Student: The target is a MoaD/ThiS family protein from Chloroflexota.

Target sequence: MKITLHTILGIKEVIGQRLTEIELPHGSTVEDFLTYMRKRWGNKLSTRLFHPDGGAVLPYVRIMVNGQTIDFLEGLETPLKEGDEVLILPPASGG

Starting minibinder: NEADASPEDRKLMAEADAIFAKFLRGISDASKKLDDKGLKRYIAKSARANIDTVASLLSRVKNPSYKARIAGQLGHLRQLSALTKNQ

Tutor: All structures and binding changes here are computed predictions, not measurements.

Student: Binder Leu39 rests against target Ile8. If I drop L39F, would I miss a better predicted binder?

Tutor: No, drop it; predicted binding declines. Phe39 reaches target Ile8 and Leu9, but binder Asp36 loses its packing against target Lys12. The ring may be too bulky here.

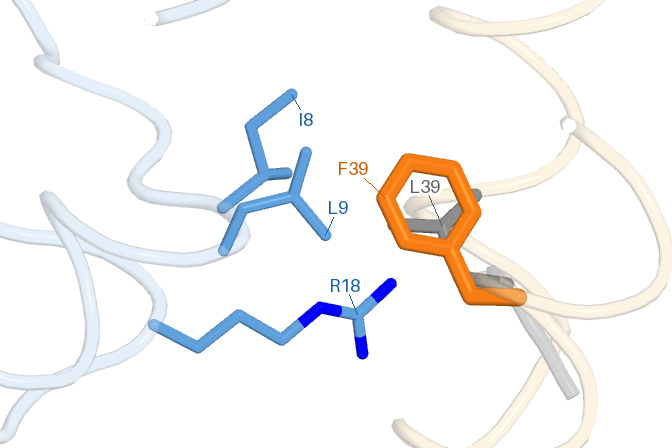
L39F, with the old side chain gray, the new one orange, and target Ile8, Leu9 and Arg18 blue. Here and below, any dashes link polar atoms that lie close in one sampled model; only those that persist from model to model count as bonds in the text.

Student: Binder Asp36 forms salt bridges with target Lys12 and Arg18. How would you characterise D36E?

Tutor: Neutral: predicted binding is about the same. Glu36 keeps the Arg18 bridge and trades the Lys12 bridge for a hydrogen bond to the target's Leu9 backbone, perhaps an even exchange.

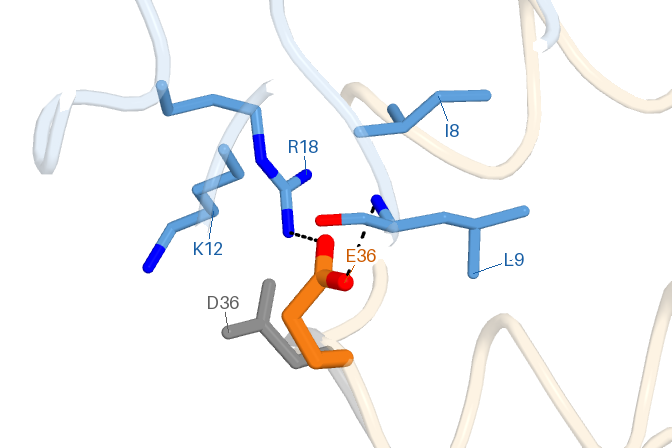
D36E beside target Ile8, Leu9, Lys12 and Arg18.

Student: Binder Leu39 touches target Ile8, while binder Gln79 lies against target Tyr60 and Ala92, hydrogen-bonding to the latter's backbone. Is L39D with Q79M expected to increase affinity?

Tutor: No; little change is expected. Asp39 still touches Ile8 and adds a salt bridge to target Arg18. Met79 keeps its neighbours but loses the hydrogen bond, and binder Leu83 reaches target Leu9. Gains and losses may cancel.

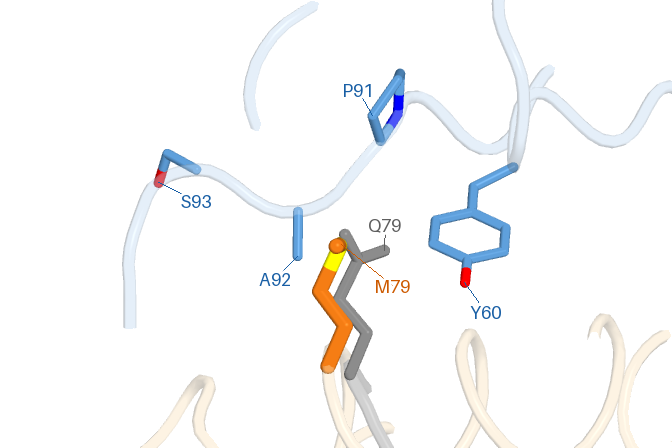
Q79M beside target Tyr60, Pro91, Ala92 and Ser93.

Student: Binder Leu39 and Ile43 meet target Ile8 and Leu9, respectively. Does the mutant with L39K and I43D enhance binding?

Tutor: No, predicted binding falls sharply, and the binder cannot be placed reliably. Charges probably suit this hydrophobic patch poorly, though neither substitution can be blamed alone.

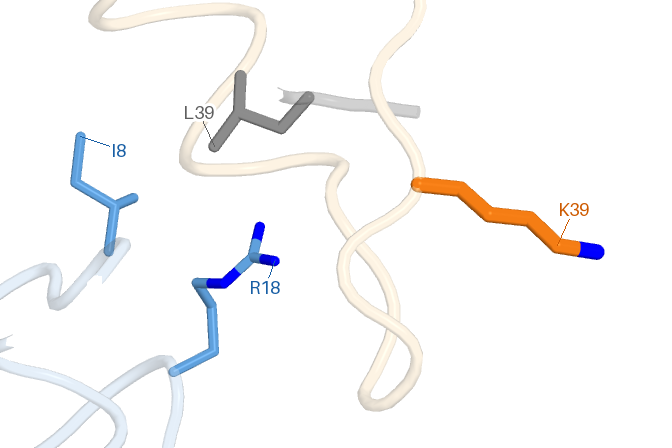
L39K overlaid on the earlier design's pose, near target Ile8 and Arg18.

Student: Binder His76 touches target Tyr60, Arg62 and Leu89, hydrogen-bonding to Arg62 and the Tyr60 backbone. Is binding gained or reduced with H76V?

Tutor: Gained, in the prediction, so this mutant replaces the start as the working design. Val76 retains contact with Tyr60 and Arg62 without the hydrogen bonds. Binder Ile27 and Leu80 now meet target Leu89, and binder Gln79 reaches target Pro91. The smaller side chain may let the surrounding helices settle closer.

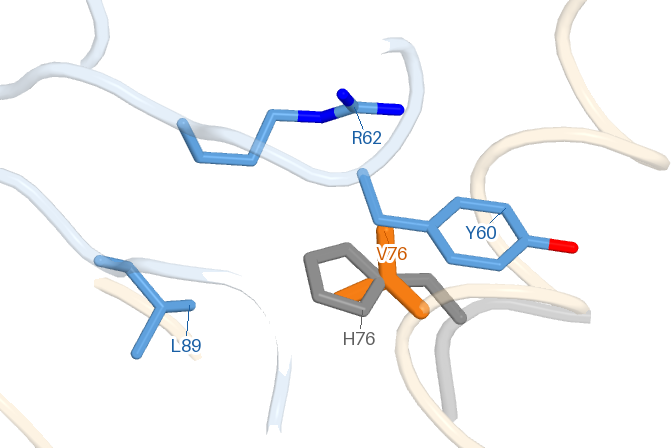
H76V beside target Tyr60, Arg62 and Leu89.

Student: Binder Ile27 now leans on target Leu89. Would skipping I27N mean missing an improvement?

Tutor: No; predicted binding declines steeply, leaving no dependable pose. Polar asparagine is probably a poor partner for that leucine.

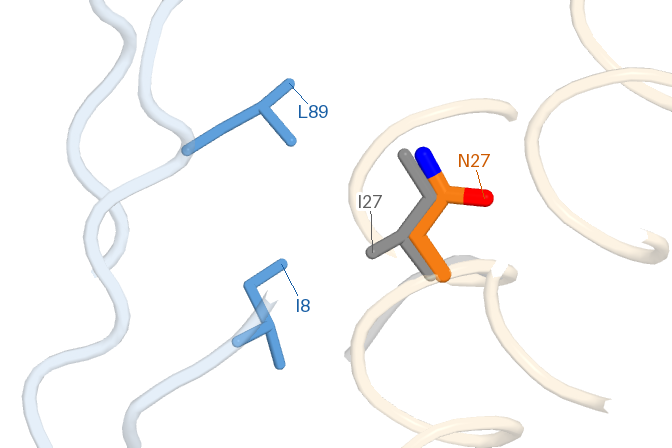
I27N overlaid on the earlier design's pose, near target Ile8 and Leu89.

Student: What is the effect of D36V, replacing the binder aspartate that pairs with target Lys12 and Arg18?

Tutor: Strongly unfavourable for predicted binding, and the binder's placement becomes uncertain. Valine's side chain offers neither charge nor hydrogen bonds, which may leave this basic patch without a suitable partner.

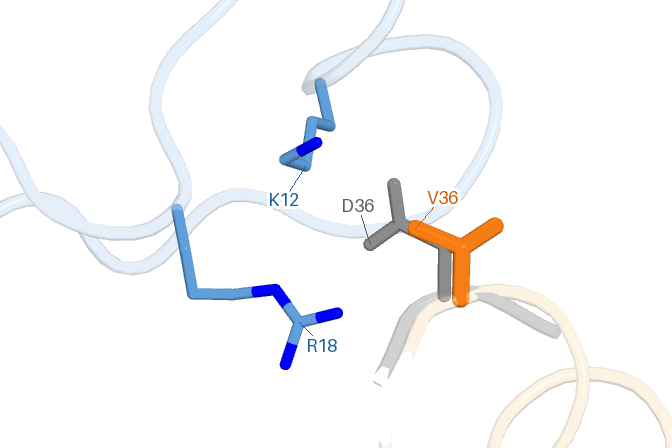
D36V overlaid on the earlier design's pose, near target Lys12 and Arg18.

Student: Binder Gln79 touches target Tyr60, Pro91 and Ala92, and still bonds to the Ala92 backbone. Is Q79M alone expected to increase affinity?

Tutor: No; a decrease is expected. Met79 keeps those neighbours but cannot make the hydrogen bond, a likely cost, and binder Ala21 loses target Phe72. L39D may have offset that cost earlier, although the binder then also had His76.

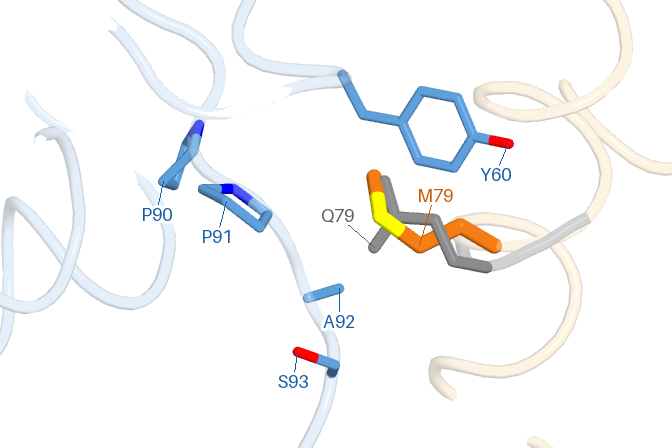
Q79M among target Tyr60, Pro90, Pro91, Ala92 and Ser93.

Student: Does L39A, shortening the binder leucine against target Ile8, enhance binding?

Tutor: No, it greatly reduces predicted binding, and no reliable arrangement emerges. Alanine is probably too short to cover Ile8. Together with phenylalanine, it suggests a preference for intermediate size.

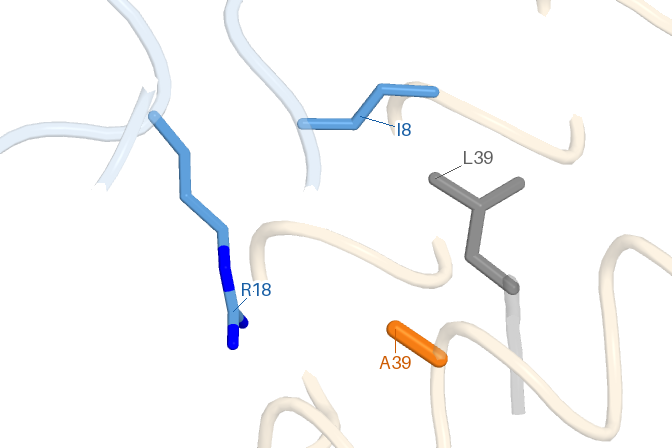
L39A near target Ile8 and Arg18.

Student: Binder Ser28 only grazes target His6, Met64, Gly67 and Leu87. Is binding gained or reduced with S28W?

Tutor: A gain is predicted, and S28W joins the working design. Trp28 spreads across target Met64, Asn66, Gly67, Glu85 and Leu87. Its broad ring probably buries a partly hydrophobic surface that serine leaves open.

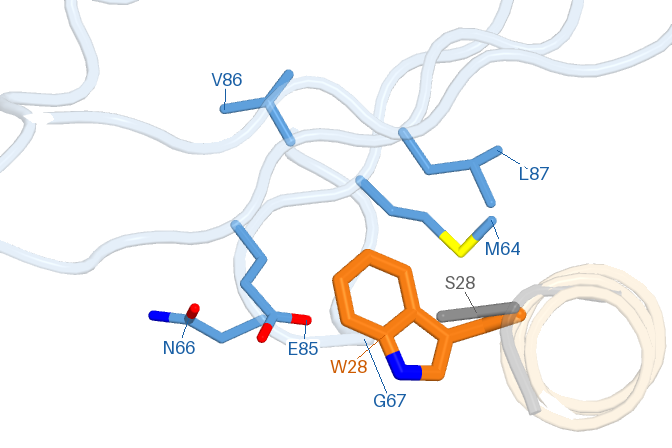
S28W beside target Met64, Asn66, Gly67, Glu85 and Leu87.

Student: Binder Leu39 contacts target Ile8, and binder Gly72 hardly reaches target Tyr60 and Arg62. If I drop L39V with G72N, would I miss a better predicted binder?

Tutor: Yes, keep it; predicted binding improves, and both enter the working design. Val39 still meets Ile8. Asn72 lies against target Tyr60 and hydrogen-bonds to target Arg62 and the Pro59 backbone. Binder Ser31 gains packing and a backbone hydrogen bond with target His6, while binder Val76 and Leu80 lose target Arg62 and Ala92, respectively. The new bonds plausibly help, but neither substitution is tested alone.

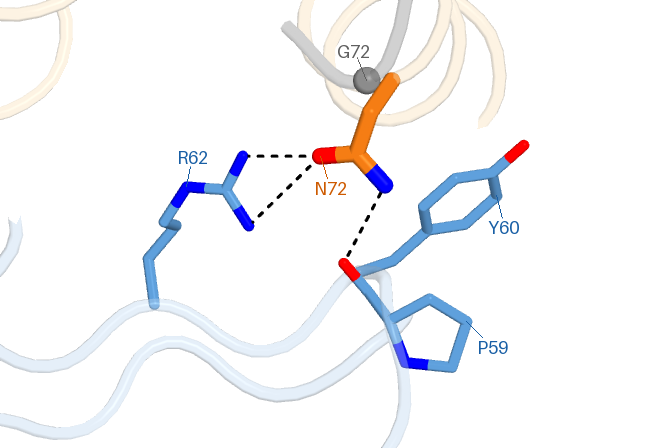
G72N beside target Pro59, Tyr60 and Arg62.

Student: Binder Leu80 sits against target Leu89. How would you characterise L80Q?

Tutor: Neutral in the prediction, so leucine stays. Gln80 keeps that contact and hydrogen-bonds to the target's Pro90 backbone, but binder Leu34 loses its backbone bond to target Arg18, possibly balancing the gain.

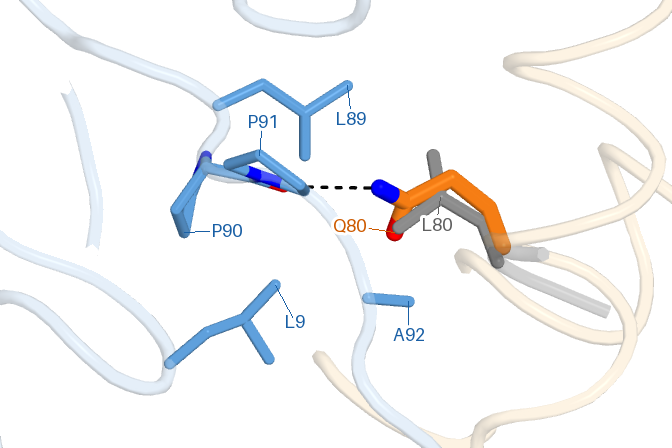
L80Q among target Leu9, Leu89, Pro90, Pro91 and Ala92.

Student: Binder Ser31 touches target His6 and makes backbone hydrogen bonds with it and target Arg18. Is S31A expected to increase affinity?

Tutor: No; essentially no change is expected. Ala31 keeps only the Arg18 bond, suggesting that the His6 contacts are dispensable.

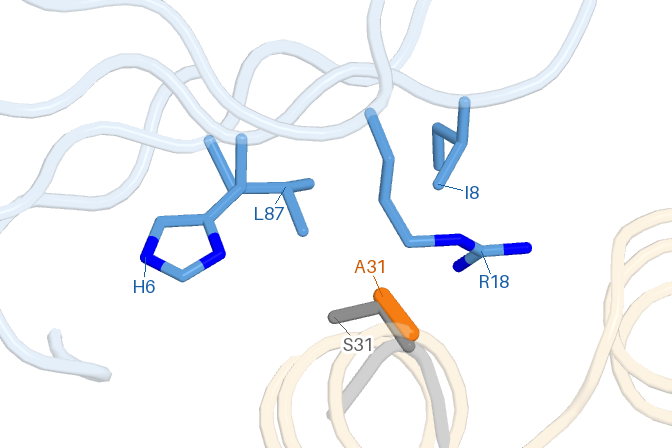
S31A near target His6, Ile8, Arg18 and Leu87.

Student: Does S31N, at that same serine beside target His6 and Arg18, enhance binding?

Tutor: No, modelled binding is about the same, so serine stays. Asn31 hydrogen-bonds to both residues and touches target Leu87. The added contacts don't explain the flat result.

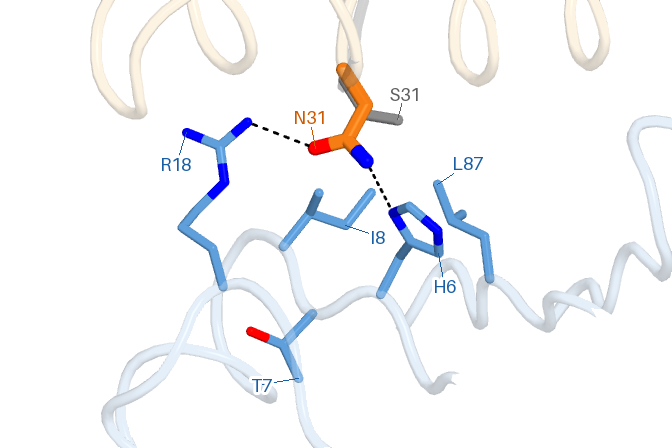
S31N near target His6, Thr7, Ile8, Arg18 and Leu87.

Student: Binder Arg25 touches target Gly67 and hydrogen-bonds to its backbone, while binder Gly75 just brushes target Tyr60. Is binding gained or reduced with R25Q plus G75P?

Tutor: Greatly reduced, by prediction. Gln25 loses the bond and scarcely reaches target Met64 and Gly67, while Pro75 meets Tyr60. Binder Ser31 loses target His6, and binder Asn72 swaps its bond to target Pro59 for a backbone bond with target Arg62. Proline may distort the binder's third helix, or the lost arginine may matter; the two cannot be separated here.

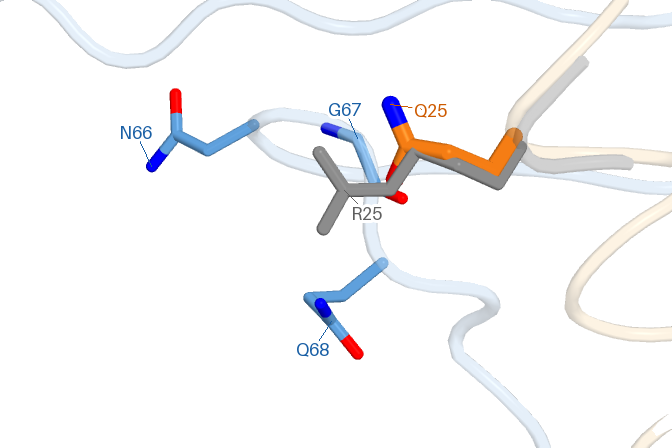
R25Q beside target Asn66, Gly67 and Gln68.

Student: Binder Asp36 still pairs with target Lys12 and Arg18. Would leaving out D36Q mean missing an improvement?

Tutor: No, it is predicted to bind about the same. Gln36 loses the salt bridges but touches Lys12 and hydrogen-bonds to the target backbone at Thr7 and Leu9, while binder Ser31 loses target His6. With glutamate and glutamine tolerated and valine not, polarity seems more important than charge.

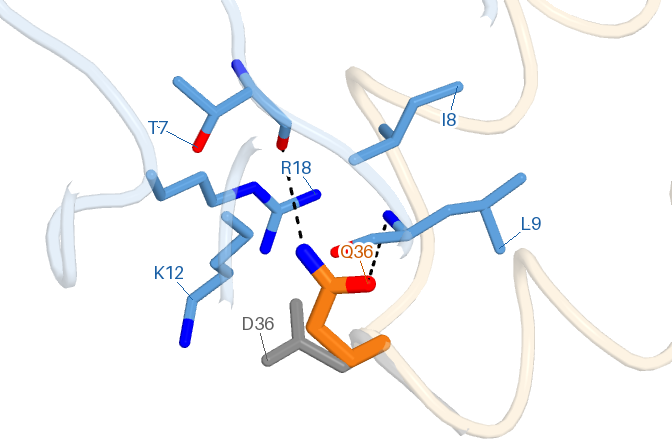
D36Q among target Thr7, Ile8, Leu9, Lys12 and Arg18.

Student: Binder Ser81 makes no consistent contact with the target. What is the effect of S81A?

Tutor: Neutral: predicted binding hardly moves, so serine stays. Ala81 doesn't engage the target either, which probably explains it.

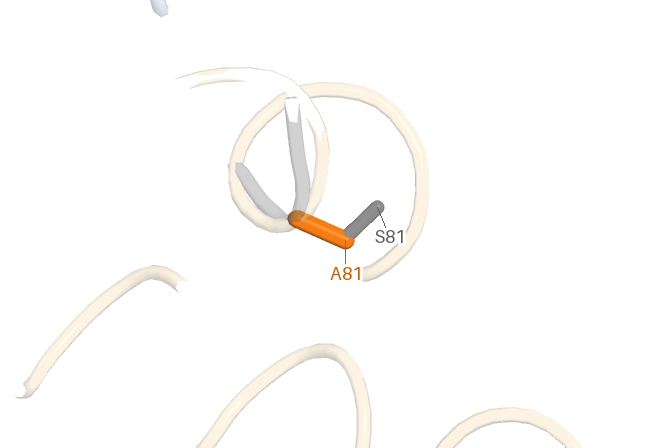
S81A, with no target residue near enough to be drawn.

Student: Which design comes out best overall?

Tutor: The working design with S28W, L39V, G72N and H76V. It is predicted to bind far better than the start, with a confidently modelled interface.

Its sequence: NEADASPEDRKLMAEADAIFAKFLRGIWDASKKLDDKGVKRYIAKSARANIDTVASLLSRVKNPSYKARIANQLGVLRQLSALTKNQ

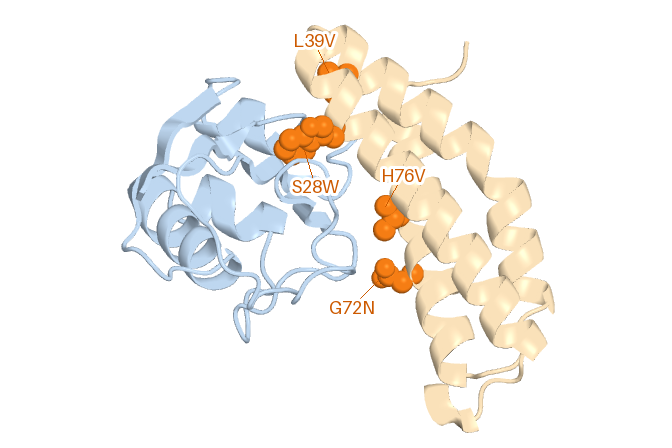
The whole final complex, with the target pale blue, the binder pale orange, and the S28W, L39V, G72N and H76V side chains as orange spheres.

Student: What does this target want from a binder?

Tutor: The predictions favour hydrophobic cover for its strands: a broad aromatic at binder position 28 over target Met64 and Leu87, and a nonpolar residue at 27 against target Leu89. Compact valine is preferred to histidine at binder position 76. Against target Ile8 and Leu9, the best design uses a medium-sized side chain at binder position 39 and isoleucine at 43.

Around those patches, they favour hydrogen-bonding side chains: aspartate, glutamate or glutamine at binder position 36, near target Lys12, and glutamine at 79 for the target's Ala92 backbone. Binder Asn72 appears to suit target Pro59 and Arg62, though its benefit is seen only alongside Val39. Binder positions 31, 80 and 81 tolerate the substitutions tried without gaining from them.

In the binder, the predictions argue against phenylalanine or alanine at 39, asparagine at 27, valine at 36 and methionine alone at 79, and against combining L39K with I43D or R25Q with G75P.